# Reading a nanobody interface with YcgR, mutant by mutant

The starting design is a 121-residue nanobody that sets all three CDR loops against the flagellar brake protein YcgR from Thauera aminoaromatica. Every structure and binding outcome described here is a computational prediction rather than a measurement.

Target sequence: MAELSTPSPASPAPLDGGRGDELEKFTLRGARQILQLLQDLITHRGLITAHTGGGHSFMTAVLKVDEERGRVVLDPSPDPQANRRALAAPRLTCVTQLDGIRIQFPLVGLGEGQDKGRPALFAPLPAEMLRLQRREFYRLQVPLAHELSCLLKAEDLARKPVEVSARVIDIGAGGVAVVVPTGAAEFVIGGTLPACRLALPDGEPIELDLEVRNLNRQTQRNGTEQLRVGLRFAALPRAADTRIQRYIFKTERALNAKARGGL

Starting binder sequence: QVQLVESGGGMVQPGGSLRLSCAASGAHFRIWAMSWVRRAPGKGPEWVSYIAPLGGSLNYADSVKGRFTISRDNAKNTLYLQMNSLKPEDTALYYCARDQDMADTGKFDIWGQGTQVTVSS

Numbering runs sequentially along each chain, without an antibody scheme. In CDR1, the binder's R30, I31 and W32 cover target R45 and L47. In CDR2, binder L54 rests on target M59 and T60, the loop's backbone hydrogen-bonds to target D75, and binder Y50 and N59 meet target R118. In CDR3, binder M102 and A103 lie against target L63 and K64, while binder D104 forms a salt bridge with target K116.

Each mutant is made from the running best, initially this design, and compared with it. Mutations always refer to the binder.

## 1. N59V

Is N59V worth synthesizing for tighter binding?

Result: No, it is predicted to bind far worse. Binder N59 hydrogen-bonds to the backbone of target K116 and leans on target R118. With valine, no reliable complex emerges. A branched, nonpolar side chain probably suits this polar site poorly. The start remains the running best.

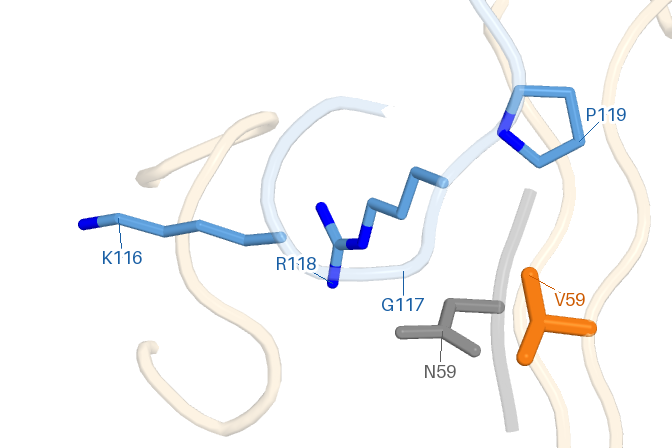
N59V is shown with the old side chain in gray, the new one in orange, and target K116, G117, R118 and P119 in blue. Each close-up shows one of several predicted models, with close polar atoms joined by dashes; the text follows the consensus of the predictions, so the two can differ.

## 2. N59D

Does N59D help, hurt or make no difference?

Result: It helps predicted binding. Aspartate gives up the hydrogen bond to target K116 but stays against target R118 and adds a salt bridge to it. Since aspartate and asparagine are similar in shape, the negative charge is the likely benefit. This mutant becomes the running best.

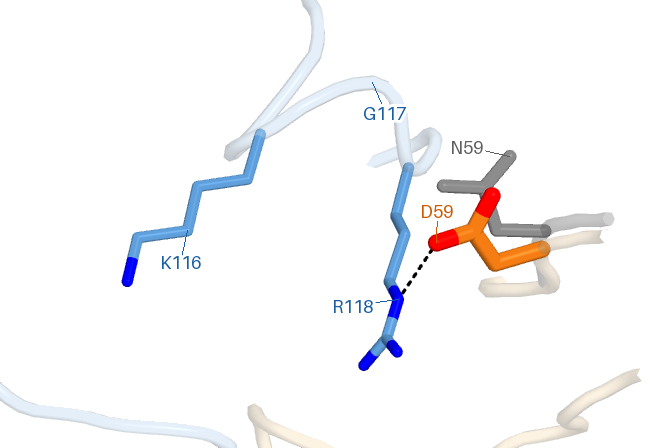
N59D is shown beside target K116, G117 and R118.

## 3. S57H and M102F

Which binds more strongly, the S57H and M102F mutant or the running best?

Result: Neither; they are predicted to be about equal. Binder H57 keeps its backbone bond to target D75, trades a hydrogen bond with target P119 for one with D115, and touches target L63, D75 and R118. Binder F102 reaches target R45 as well as L63, while binder T105 loses its hydrogen bond to target R118. Gains and losses may cancel. Neither mutation is kept.

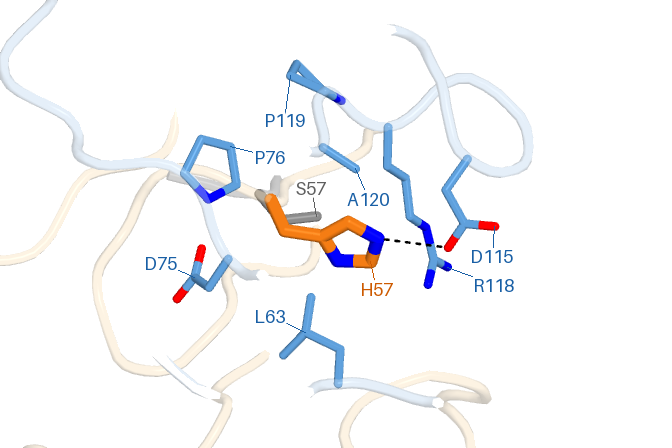
S57H is shown among target residues including L63, D75, D115, R118 and P119.

## 4. G55A

Is G55A likely to hurt the interaction?

Result: Yes, predicted binding is far worse. Binder G55 only grazes target D75 and P78, yet the alanine mutant cannot be placed with confidence. Those contacts explain little. Glycine allows backbone angles that alanine resists, so the CDR2 turn may depend on it. G55 stays.

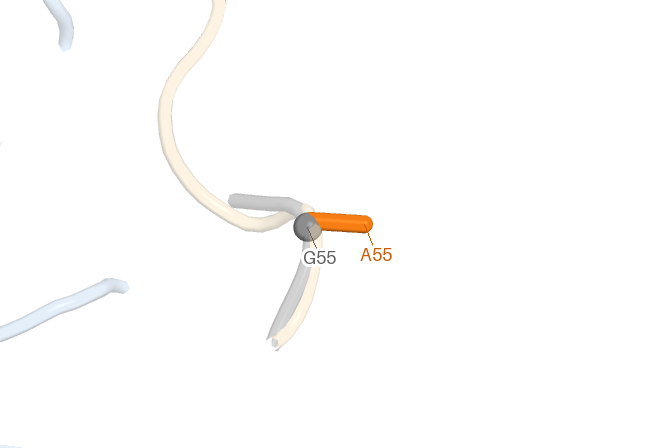
G55A is shown with no target residue close enough to draw.

## 5. L54K and D104Y

Is the L54K and D104Y mutant worth making for tighter binding?

Result: No, it is expected to bind far worse. In the running best, binder L54 lies on target M59 and T60, and binder D104 pairs with target K116. The mutant has no dependable docking position. Placing a charge beside methionine or removing the salt bridge could each be responsible. Both mutations are dropped.

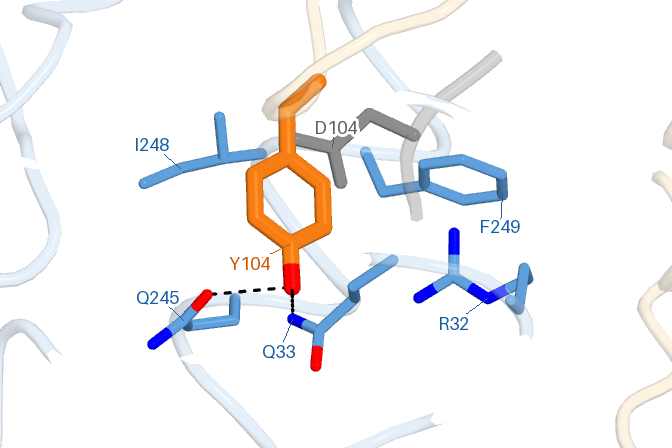
D104Y is shown with the old binder laid onto the new pose, near target R32, Q33, Q245, I248 and F249.

## 6. H28T and M102W

How do H28T and M102W rate together: helpful, harmful or neutral?

Result: Helpful, with a large predicted gain. Binder M102 touches only target L63, whereas W102 spreads across target R45, L47, A61, V62 and L63. Binder A52 also gains contact with target L63. Binder position 28 has no lasting contact before or after. The broad indole ring plausibly covers this largely nonpolar patch better, although neither mutation is tested alone. Both enter the running best.

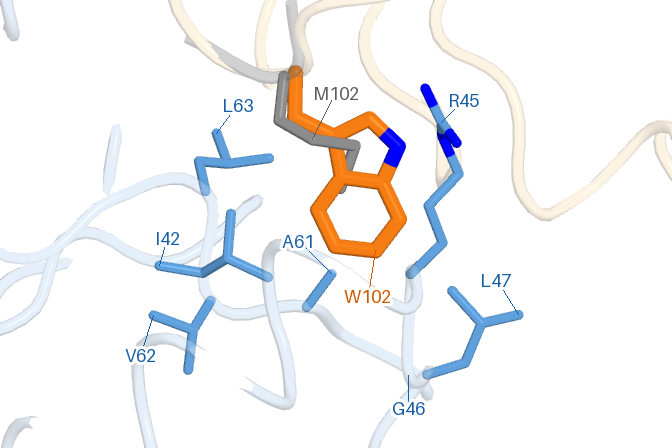
M102W is shown with target I42, R45, G46, L47, A61, V62 and L63.

## 7. L54A

How does L54A rank against the running best?

Result: They look equivalent in predicted binding. Alanine loses leucine's contacts with target L47, M59 and T60, but sits against target D75 and keeps the backbone hydrogen bond to it. This suggests that leucine's bulk is dispensable here. The running best retains L54.

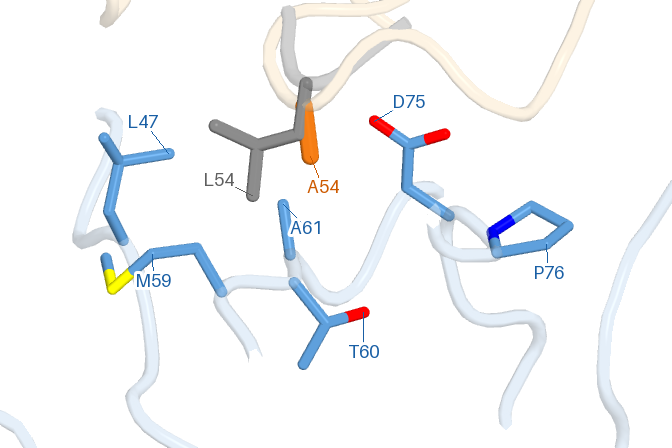
L54A is shown near target residues including L47, M59, T60 and D75.

## 8. L54T and T105W

Are L54T and T105W likely to weaken the interaction?

Result: Yes, the predicted loss is large. Beforehand, binder L54 contacts target L47, M59 and T60, and binder T105 hydrogen-bonds to target R118. Afterward, the binder's placement is uncertain. Since alanine is tolerated at 54, lost leucine contacts seem an insufficient explanation. Threonine's polarity or tryptophan's bulk may be responsible. Neither is carried forward.

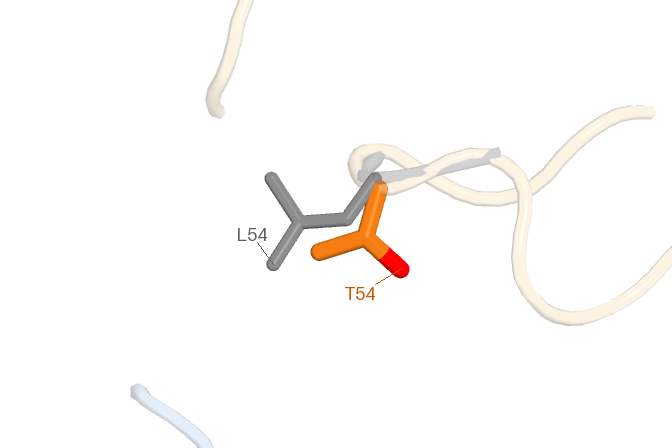
L54T is shown with the old binder laid onto the new pose and no target residue near enough to draw.

## 9. R98S

Does R98S merit synthesis if the goal is tighter binding?

Result: No, its computed binding is far worse. Binder R98 makes no persistent target contact, so contacts do not explain why the mutant lacks a convincing pose. Arginine at the base of CDR3 may support the loop's shape. R98 stays.

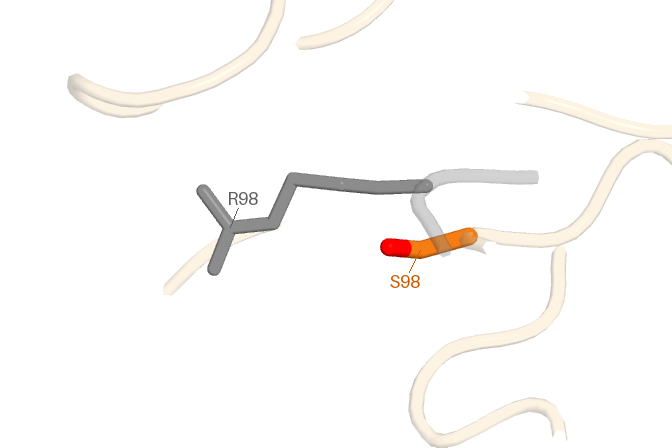
R98S is shown without target residues, as none lies close enough.

## 10. T28H and W102A

Do T28H and W102A help, hurt or leave binding unchanged?

Result: They hurt predicted binding severely. Alanine cannot span the surface that binder W102 covers, including target R45, L47 and L63, and no trustworthy complex is found. Earlier designs dock with H28, so losing the ring is the likelier cause, though it is not isolated. The running best stands.

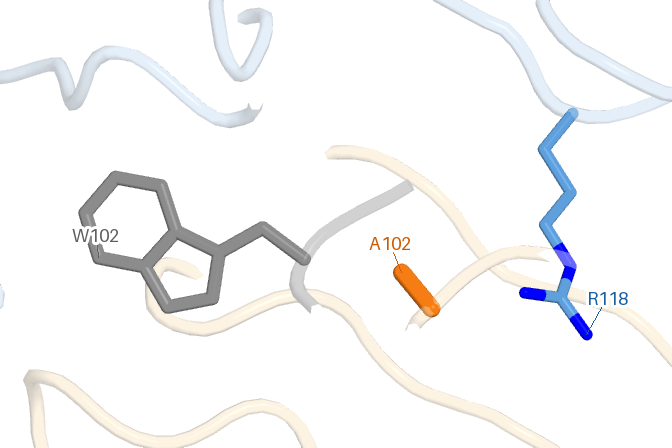
W102A is shown near target R118, with the old binder laid onto the new pose.

## 11. T28H and W32D

Which is stronger, the T28H and W32D mutant or the running best?

Result: The running best, by a wide predicted margin. Neither binder T28 nor W32 holds a steady contact in that design. In the mutant, the pose shifts: binder H28 lies along target A2 to S5, and binder D32 forms a salt bridge with target R45. Meanwhile, binder R30 and I31 lose their hold on the target's R45 and L47 patch. The new contacts apparently fail to compensate, and both mutations are discarded.

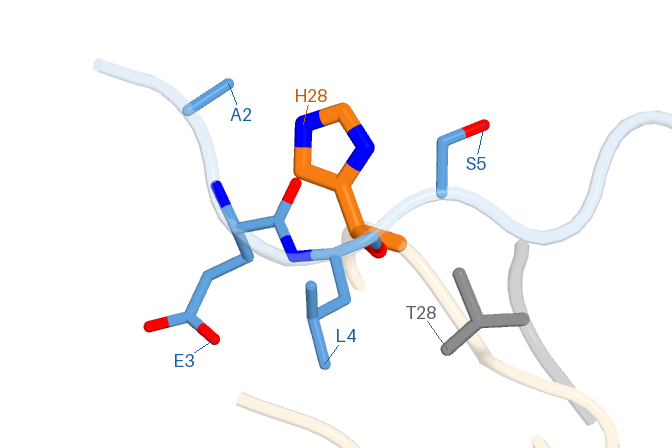
T28H is shown beside target A2, E3, L4 and S5, with the old binder laid onto the new pose.

## 12. L54V and A103Y

Are L54V and A103Y likely to hurt the interaction?

Result: No, they are predicted to help. Binder V54 leaves target L47 but retains target M59 and T60 and the backbone bond to target D75. Binder Y103 keeps alanine's contacts, adds packing against target L63, D115 and R118, and hydrogen-bonds to the side chain and backbone of D115. Binder T105 loses its bond to target R118. Tyrosine's ring and hydroxyl seem suited to this mixed surface, but valine may also contribute. Both join the running best.

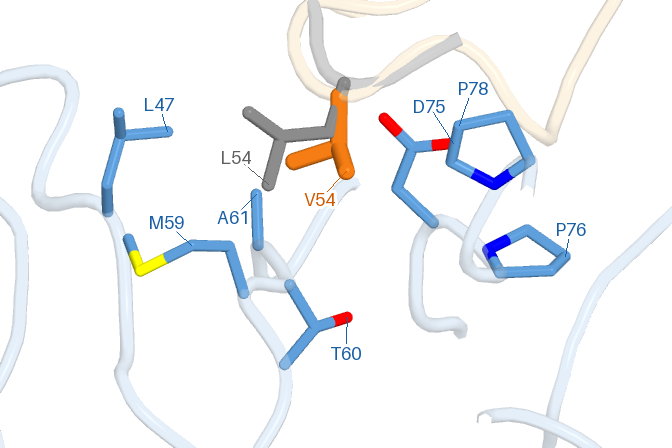
L54V is shown among target residues including L47, M59, T60 and D75.

## 13. R30F and D59Q

Is the R30F and D59Q mutant worth synthesizing for tighter binding?

Result: No, it is predicted to bind worse. Binder F30 touches target L47, as arginine does. Binder Q59 hydrogen-bonds to target R118 and the backbone of target K116, but the salt bridge disappears, and binder Y103 loses some contact with target D115 and R118. This fits a preference for negative charge at binder position 59, although R30F may share the blame. Neither is kept.

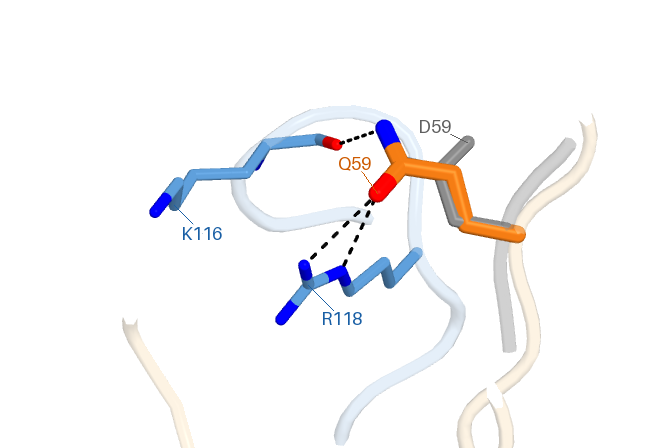
D59Q is shown beside target K116 and R118.

## 14. G56Y and D104E

Are G56Y and D104E helpful, harmful or neutral?

Result: Harmful, with a large predicted loss. Binder G56 bonds through its backbone to target D75 and P76, and binder D104 pairs with target K116. The mutant finds no well-defined position. Glutamate preserves the charge, so crowding by tyrosine seems the likelier problem, though the longer acid could matter too. The running best is unchanged.

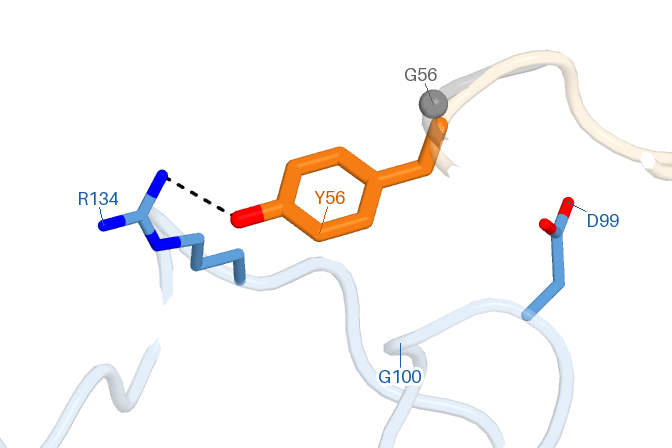
G56Y is shown with the old binder laid onto the new pose, near target D99, G100 and R134.

## The final design

Mutant 12 ranks best overall and is predicted to bind far better than the start. It carries H28T, L54V, N59D, M102W and A103Y, and its interface is modelled with confidence.

Final binder sequence: QVQLVESGGGMVQPGGSLRLSCAASGATFRIWAMSWVRRAPGKGPEWVSYIAPVGGSLDYADSVKGRFTISRDNAKNTLYLQMNSLKPEDTALYYCARDQDWYDTGKFDIWGQGTQVTVSS

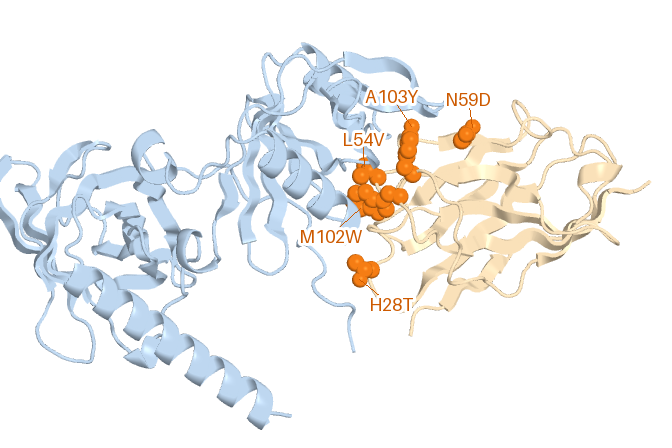
The final complex shows the target in pale blue and the binder in pale orange, with side chains that differ from the start as orange spheres.

## What this target wants from a binder

The predictions favor aspartate at binder position 59, opposite target R118, the only gain traced to a single mutation. From paired mutations, they also favor tryptophan at binder 102 over the target's L47 and L63 patch, and tyrosine at binder 103 beside target D115. Aromatic character alone may not suffice at 102, since the phenylalanine mutant shows no gain.

The favored design also keeps CDR1 on target R45 and L47, the CDR2 backbone bonded to target D75, and binder D104 paired with target K116. Binder position 54 accepts nonpolar leucine, valine or alanine.

The predictions argue against valine at binder 59, alanine at 55 and serine at 98, even though the last two positions have little or no side-chain contact with the target. Less certainly, because the mutations come in pairs, they disfavor bulk at binder 56 or 105, polar residues at 54, aspartate at 32 and a small side chain at 102.